The starting design is a 68-residue minibinder of three helices, and the model cannot place it with confidence on its target, a winged helix domain-containing protein from the Acinetobacter calcoaceticus/baumannii complex.

Target: LREFSILFARIITSYQVEIEVEDLNAILSEGYELLLEPASRLLYTEQNGILKFWGNGEELPIVESFATQLKSIADGKSIPFNSELNNTDILENIVQLLNNSILMLLPPAE

Starting design: SDPELMRLAEELASAVDRFFAATDPAERDRIRAELLAAGDALFEALVERGMSRRASQLARFMERIRNQ

A model of the two together, with the target as the first chain:
Amino acid sequence: LREFSILFARIITSYQVEIEVEDLNAILSEGYELLLEPASRLLYTEQNGILKFWGNGEELPIVESFATQLKSIADGKSIPFNSELNNTDILENIVQLLNNSILMLLPPAE
Amino acid sequence: SDPELMRLAEELASAVDRFFAATDPAERDRIRAELLAAGDALFEALVERGMSRRASQLARFMERIRNQ
């Protein structure tokens, strides 16, 4: 069922070529989950207490306030896409990660 | 698992990929019809299984495609 949910999410978001922060604001309360795009690789290292990330071979600029949650996603978890992520800098980061096909949004199941 | 549900989703995904890859307007119109038919089949399968939220999400997607 998770494999179907991932494929389904990819289908219903395929019409969006570029996501904006406003698109994310519209779904913050809808129960979506944020997770790693299955075909992508997201790696991280910790240097001097600071997390650094690489997506598909390129370094990613990640705001510090989102780093711990992104680490969880890199470890194979999904996180709820809700008001805890409702910060302009974080949402702009997520927009870039979605538009670069590093992350994906999973619509809620019934 | 549900192999029929996965098969229907895979057929729809293939049609979606072809629709957005098409550059000829007549070909795009033809693929749009195929996409919507595959979507209807998946929609009915979702309804049969009581997956109402998934069915509603799919219906909204198909409406956007119908208008493109």
């Amino acid at each position: 069922l998770r494999e179907f949910s991932i494929l389904f999410a990819r289908i219903i978001t395929s019409y969006q070529v570029e996501i904006e922060v406003e698109d994310l604001n519209a779904i913050l309360s809808e129960g979506y989950e944020l997770l790693l795009e299955p075909a992508s690789r997201l790696l991280y290292t910790e240097q001097n207490g600071i997390l650094k990330f690489w997506g598909n071979g390129e370094e990613l600029p990640i705001v510090e306030s989102f780093a711990t949650q992104l680490k969880s996603i890199a470890d194979g978890k999904s996180i709820p896409f809700n008001s805890e992520l409702n910060n302009t800098d974080i949402l702009e980061n997520i927009v870039q990660l979605l538009n670069n096909s590093i992350l994906m949004l999973l619509p809620p199941a019934e | 698992s549900d192999p029929e549900l996965m098969r229907l989703a895979e057929e729809l995904a293939s049609a979606v990929d072809r629709f957005f890859a098409a550059t000829d307007p007549a070909e795009r119109d033809r693929i749009r019809a195929e996409l919507l038919a595959a979507g209807d089949a998946l929609f009915e399968a979702l309804v049969e299984r009581g997956m109402s939220r998934r069915a509603s999400q799919l219906a909204r997607f198909m409406e956007r495609i119908r208008n493109q």

Nothing here is measured in a laboratory: the structures are computed, and each outcome rests on a model's assessment of the predicted interface. Each step edits the parent, the best design up to that point.

## Step 1: Positions 6, 54, 61 and 64

Glutamine goes in place of Met6 in the binder's first helix, with glutamine in place of Arg54, valine in place of Phe61 and methionine in place of Arg64 in its third. None has known target contacts. The variant is predicted to bind more weakly than the parent and is dropped. Its pose is also uncertain, so contacts offer no explanation.

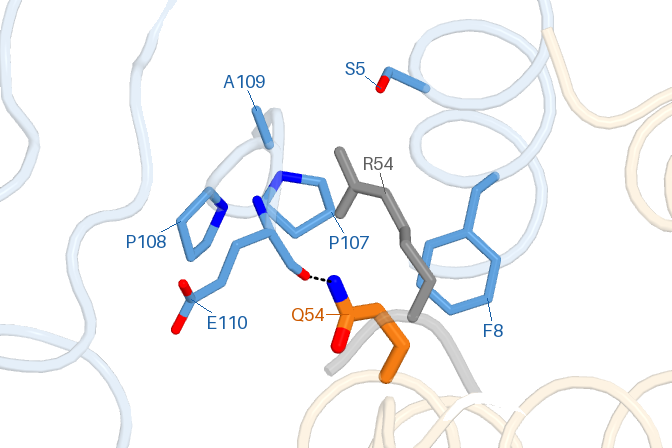
Glutamine in place of Arg54 near target Ser5, Phe8 and Pro107, with the old side chain gray, the new one orange and target residues blue. Each close-up shows one of several predicted models, with close polar atoms joined by dashes; the text counts only contacts that most of the models share.

## Step 2: Position 42

The edit is tyrosine in place of Leu42, a second-helix residue without established partners. With it, the modelled binder appears to bind less tightly and is discarded. No reliable pose emerges, though a bulky ring might disturb the packing between helices.

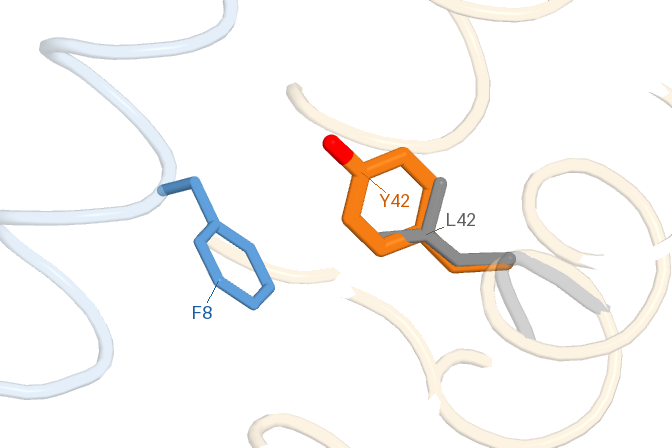
Tyrosine in place of Leu42 near target Phe8, the old binder superposed on the new pose.

## Step 3: Position 54

Glutamate in place of Arg54 reverses a charge whose partners are unknown. With this edit, the binder is predicted to roughly match the parent, which is retained. Charge reversal alone leaves the pose unresolved.

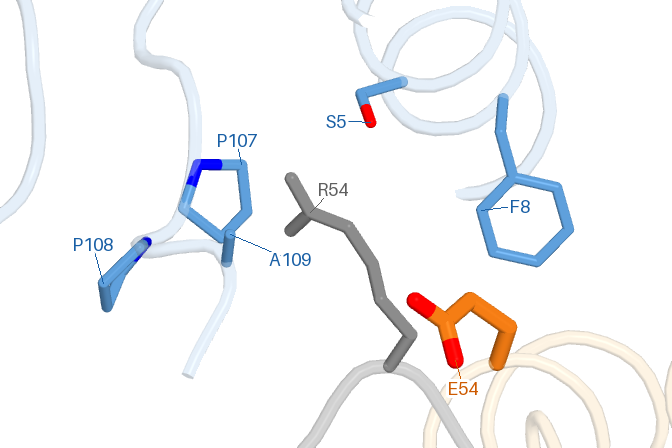
Glutamate in place of Arg54 near target Ser5, Phe8 and Pro107.

## Step 4: Positions 12 and 46

Tyrosine goes in place of Leu12 and phenylalanine in place of Leu46, in the first and second helices, where contacts are undefined. The variant is computed to be the weaker binder and is set aside. It has no dependable pose; crowding by either ring is only a guess.

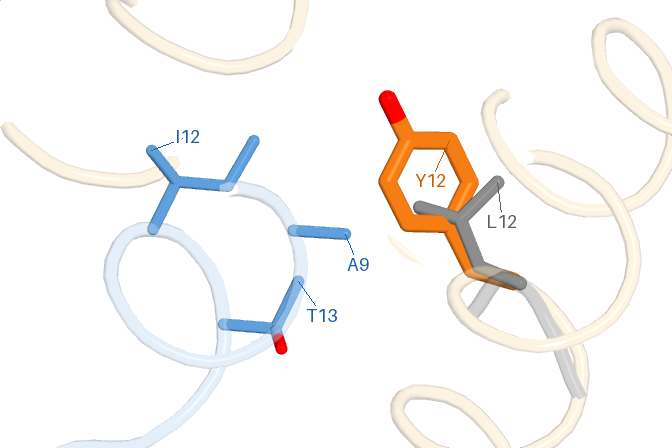
Tyrosine in place of Leu12 near target Ala9, Ile12 and Thr13, the old binder superposed on the new pose.

## Step 5: Position 58

Proline goes in place of Leu58, a third-helix residue with no assignable contacts. Following this edit, the target is expected to be bound worse, and the parent stands. The pose stays uncertain, but proline lacks the backbone hydrogen a helix needs and may distort it.

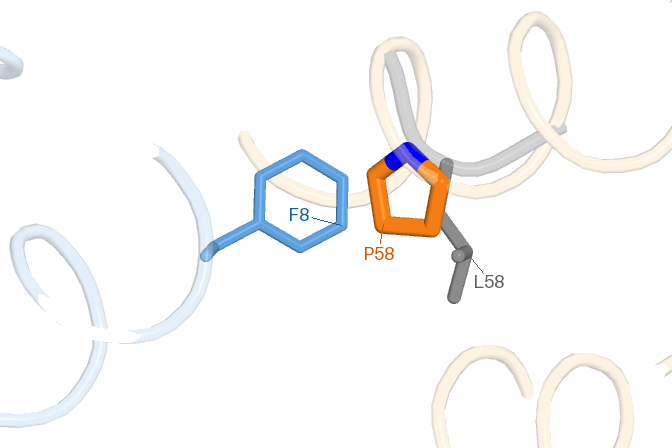
Proline in place of Leu58 near target Phe8, the old binder superposed on the new pose.

## Step 6: Positions 37, 53, 54 and 68

The edits are arginine in place of Ala37 in the second helix, phenylalanine in place of Arg53 and glutamate in place of Arg54 in the third, and aspartate in place of the terminal Gln68. None of the old residues has known partners. This binder is predicted to bind more strongly and becomes the parent.

A defined pose now appears. Phe53 nestles among target Ile19, Asp23, Ile27, Tyr32 and Leu105. Glu54 lies against target Phe8 and Tyr32, hydrogen bonding to the latter, while Asp68 touches and hydrogen bonds to target Tyr15. Arg37 makes no consistent contact. An aromatic ring in a largely hydrophobic pocket is a plausible anchor, but the credit is shared; Glu54 alone did not suffice in step 3.

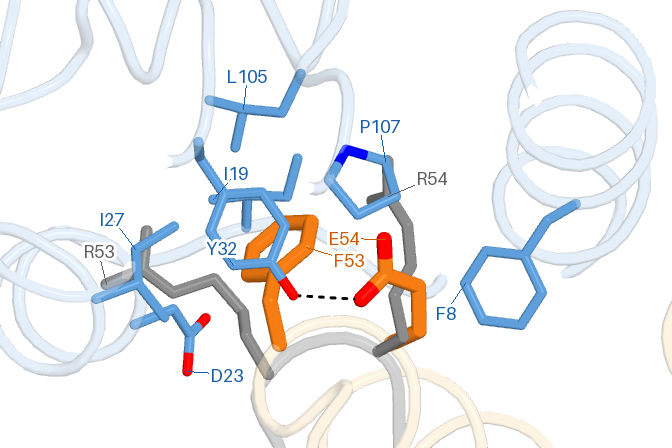
Phenylalanine and glutamate in place of Arg53 and Arg54 near target Phe8, Ile19, Ile27, Tyr32 and Leu105, the old binder superposed on the new pose.

## Step 7: Positions 5, 10, 13 and 60

The first helix receives phenylalanine in place of Leu5, aspartate in place of Glu10 and valine in place of Ala13, which respectively touch target Phe4, graze Leu7 and touch Ile11. Asparagine goes in place of Arg60, which rests on target Val17, hydrogen bonds to the Glu18 backbone and forms a salt bridge with Asp23. With these edits, the modelled binder appears to bind less tightly and is dropped.

The first-helix positions keep their partners, but Asn60 only brushes target Val17. Contacts shift elsewhere too, with Phe53 losing target Asp23. Asparagine lacks arginine's reach and charge, a likely but unisolated cause.

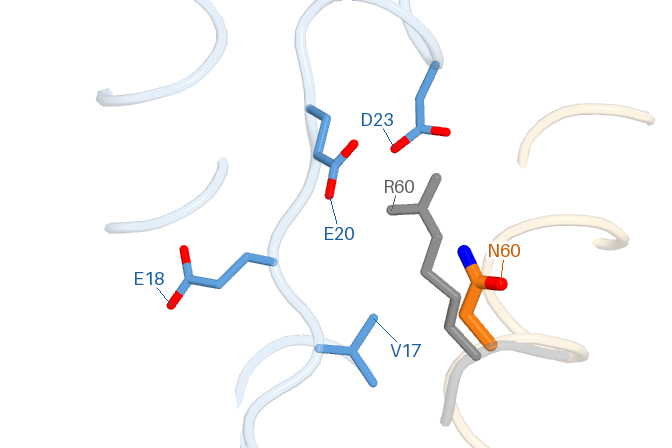
Asparagine in place of Arg60 near target Val17, Glu18 and Asp23.

## Step 8: Positions 1, 5, 42 and 52

Histidine goes in place of Ser1, phenylalanine in place of Leu5, valine in place of Leu42 and tyrosine in place of Ser52. Ser1 has no regular partner, Leu5 and Leu42 touch target Phe4 and Phe8 respectively, and Ser52 hydrogen bonds to target Glu30. The variant is predicted to underperform the parent and is discarded. The pose becomes uncertain again, perhaps through poorer packing on the target phenylalanines, though any of the edits could contribute.

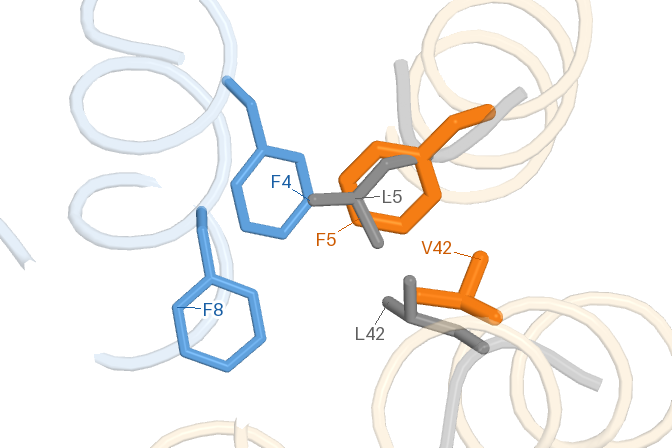
Phenylalanine and valine in place of Leu5 and Leu42 near target Phe4 and Phe8.

## Step 9: Position 20

The edit is histidine in place of Phe20, a first-helix residue resting on target Tyr15. The variant is computed to be the stronger binder and becomes the parent. His20 keeps the contact, Arg64 gains a hydrogen bond to the backbone of target Tyr15, and Phe61 leaves target Val17. The smaller, more polar ring may let the neighbouring helix settle more favourably.

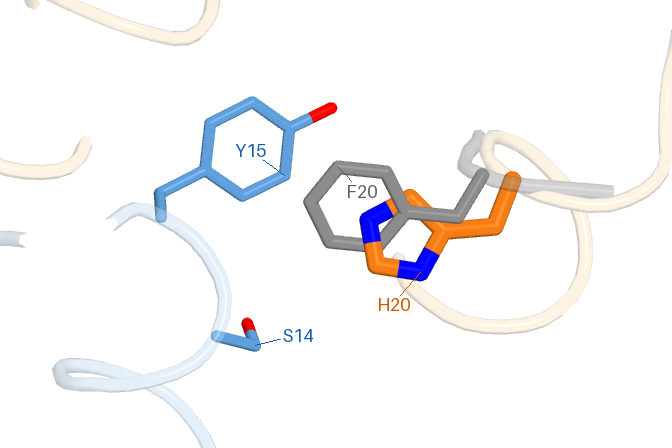
Histidine in place of Phe20 near target Ser14 and Tyr15.

## Step 10: Positions 19 and 65

Methionine goes in place of Phe19, which skims target Tyr15 from the first helix, and valine in place of Ile65, which presses on it from the third. Following these edits, the target is expected to be bound better, and both are carried forward. Each position keeps its contact, while Leu42 loses target Phe4; the contacts do not explain the gain.

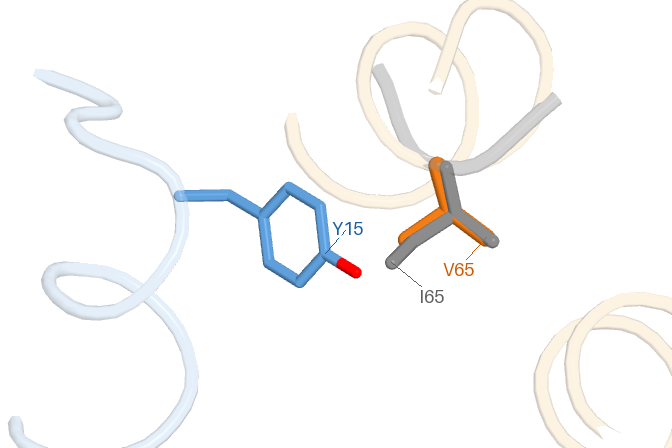
Valine in place of Ile65 beside target Tyr15.

## Step 11: Positions 61 and 65

Tyrosine goes in place of Phe61, which lies against target Ile11, Ile12 and Tyr15, and isoleucine in place of Val65, another neighbour of that tyrosine. This binder is predicted to bind far more weakly, and the parent stands.

Tyr61 adds target Val17 and Arg64 gains a bond to the target Gln16 backbone, but His20 loses target Tyr15. Earlier parents accommodated Ile65, so suspicion falls on a hydroxyl entering a hydrophobic site, although it is not tested alone.

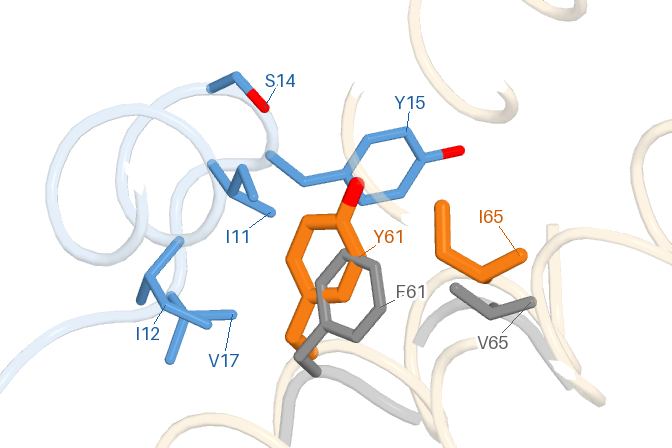
Tyrosine and isoleucine in place of Phe61 and Val65 near target Ile11, Ile12, Tyr15 and Val17.

## Step 12: Position 2

Glycine goes in place of Asp2, which begins the first helix and has no lasting target contact. With glycine, the modelled binder appears to bind more tightly and becomes the parent. Gly2 also stays clear of the target, while Leu42 regains target Phe4. Any benefit is probably indirect, through added flexibility or lost charge.

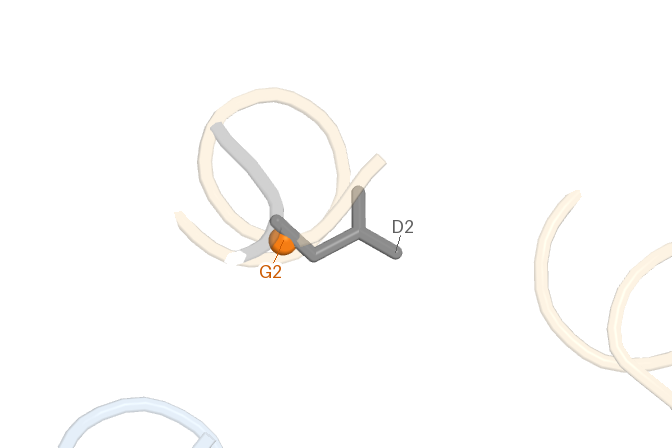
Glycine in place of Asp2, with no target residue close enough to draw.

## Step 13: Positions 64 and 66

Proline goes in place of Arg64, which lies along target Tyr15 and hydrogen bonds to its backbone, and leucine in place of Arg66, which has no regular partner. The variant is predicted to underperform the parent by a wide margin and is dropped. Leu66 remains unengaged; Pro64 touches target Tyr15 but loses the hydrogen bond, and may also disrupt the third helix.

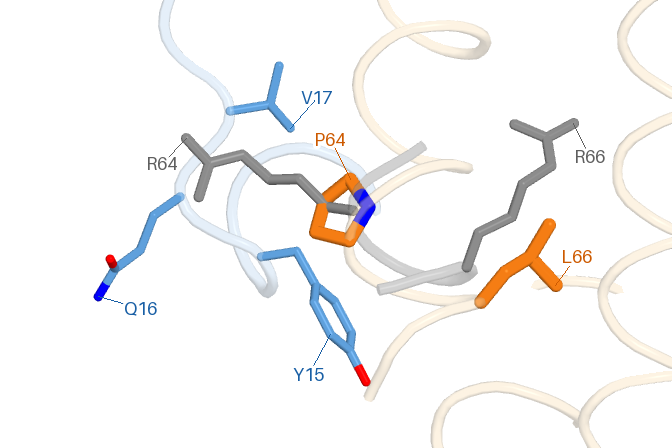
Proline and leucine in place of Arg64 and Arg66, with target Tyr15, Gln16 and Val17.

## Step 14: Positions 9, 46, 54 and 65

Arginine goes in place of Ala9, methionine in place of Leu46, and alanine in place of both Glu54 and Val65. On the target, Ala9 touches Phe4 and Leu7, Leu46 touches Phe4 and Phe8, Glu54 touches Phe8 and bonds to Tyr32, and Val65 touches Tyr15. The variant is computed to be much the weaker binder and is set aside.

Arg9 additionally reaches target Ile11, Met46 and Ala65 keep their partners, and Ala54 loses target Tyr32. His20 and Met51 part from target Tyr15 and Pro107 respectively. A large charged residue on a hydrophobic face and a missing hydrogen bond could both contribute.

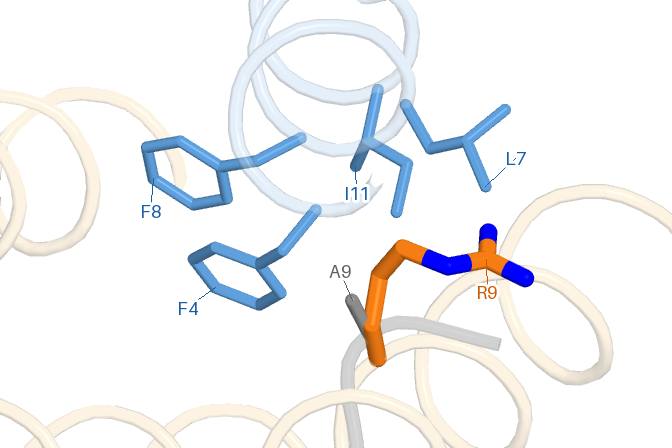
Arginine in place of Ala9 near target Phe4, Leu7, Phe8 and Ile11.

## Step 15: Position 64

Proline in place of Arg64, the residue bonded to the backbone of target Tyr15, is now the only edit. The target is expected to be bound far worse, and the parent stands. Pro64 makes no stable contact, and Asp68 also lets go of target Tyr15, suggesting a disturbed helix end. Proline alone could therefore account for step 13.

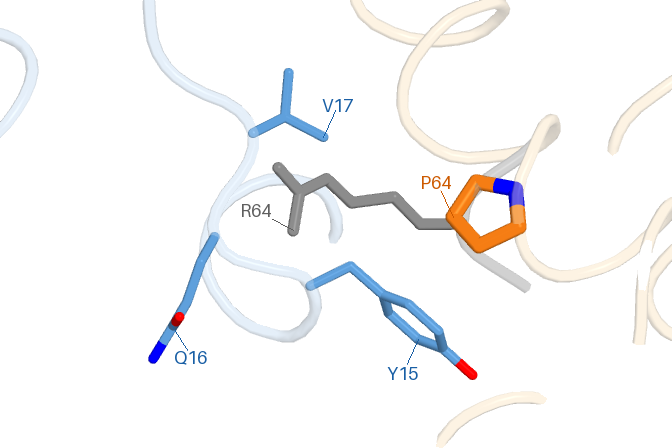
Proline in place of Arg64 near target Tyr15, Gln16 and Val17.

## Step 16: Positions 12, 35, 49 and 54

The edits are alanine in place of Leu12, isoleucine in place of Leu35, methionine in place of Arg49 and isoleucine in place of Glu54. Leu12 touches target Ile11, Leu35 grazes target Tyr15, Arg49 has no steady partner, and Glu54 engages target Phe8 and Tyr32. This binder is predicted to bind more weakly and is discarded.

Ala12 only brushes target Ile11, and Ile35 and Met49 are unengaged. Ile54 keeps target Phe8 but trades Tyr32 for Phe4 and Pro107, while Leu42 and Leu46 lose target Phe8. New contacts, including a salt bridge from Asp17 to target Arg10, apparently fail to compensate.

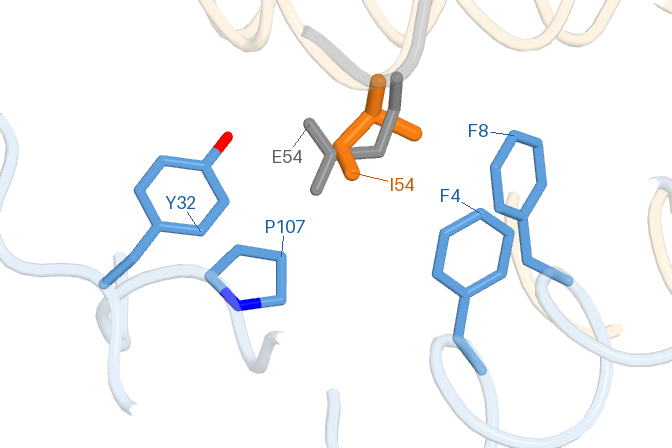
Isoleucine in place of Glu54 near target Phe4, Phe8, Tyr32 and Pro107.

## Step 17: Position 46

Tryptophan goes in place of Leu46, which meets target Phe4 and Phe8 from the second helix. With it, the modelled binder appears to bind far less tightly and is dropped. Trp46 has the same partners, so contacts alone do not explain the loss; its double ring may be too bulky.

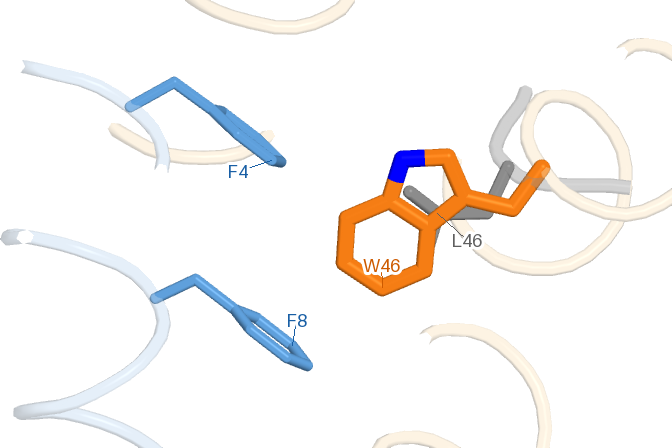
Tryptophan in place of Leu46 beside target Phe4 and Phe8.

## Step 18: Position 52

Asparagine goes in place of Ser52, which opens the third helix and has no consistent target contact in this parent. The variant is predicted to roughly match the parent, which is retained. Asn52 is likewise unengaged, and either small polar residue can plausibly cap a helix.

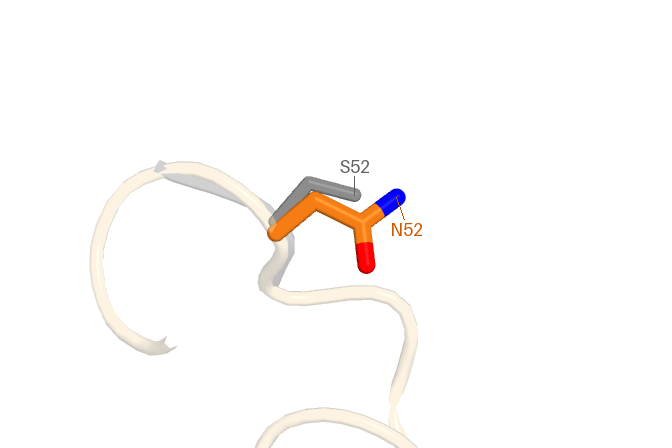
Asparagine in place of Ser52, with no target residue close enough to draw.

## Step 19: Position 64

The edit is phenylalanine in place of Arg64, which touches target Tyr15 and bonds to its backbone. The variant is computed to be much the weaker binder and is set aside. Phe64 touches target Tyr15 and Val17 but cannot supply the hydrogen bond. Since proline also loses that bond, arginine's polar end probably matters, beyond any effect on the helix.

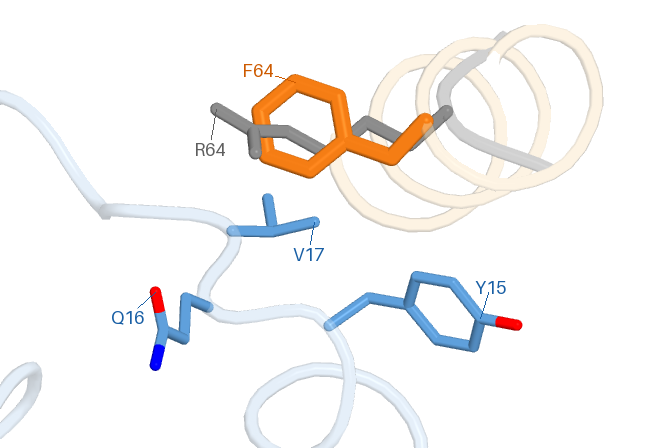
Phenylalanine in place of Arg64 near target Tyr15, Gln16 and Val17.

## The resulting design

The best design comes from step 12 and carries Gly2, Met19, His20, Arg37, Phe53, Glu54, Val65 and Asp68. Its modelled interface is confident, and it is predicted to bind far better than the starting design.

Final design: SGPELMRLAEELASAVDRMHAATDPAERDRIRAELLRAGDALFEALVERGMSFEASQLARFMERVRND

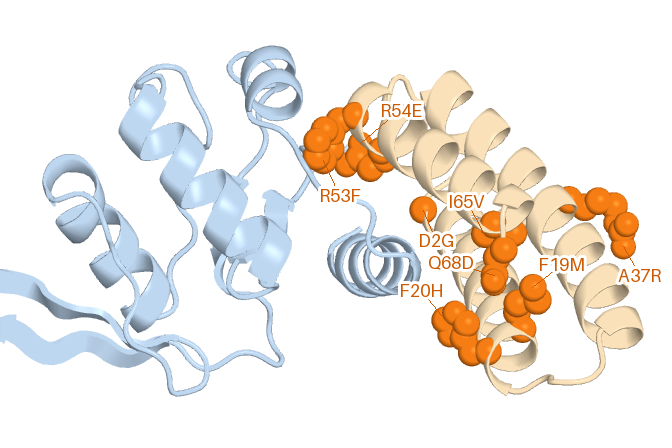
The whole final complex, with the target pale blue, the binder pale orange and side chains that differ from the start as orange spheres.

## What the target wants

The predictions favour modest nonpolar side chains over the target's hydrophobic face of Phe4, Leu7, Phe8, Ile11 and Ile12, supplied by binder Leu5, Met6, Ala9, Leu12, Ala13, Leu42, Leu46 and Leu58. They favour phenylalanine at binder position 53, in the pocket of target Ile19, Ile27, Tyr32 and Leu105, and at 61, against target Ile11, Ile12 and Tyr15.

Around this core they favour polar partners: Glu54 for target Tyr32, Arg60 for target Asp23 and the Glu18 backbone, and Arg64 and Asp68 for target Tyr15, which binder His20 and Val65 also flank. Among these positions, single edits directly support only His20, Leu46 and Arg64 in the defined pose; the rest depend on contacts, combined edits or uncertain poses.

The predictions disfavour proline in the third helix, tryptophan at position 46 and phenylalanine at 64. More tentatively, they disfavour tyrosine at 61, a large charged residue at 9, and edits that give up the polar bonds at 54 and 60.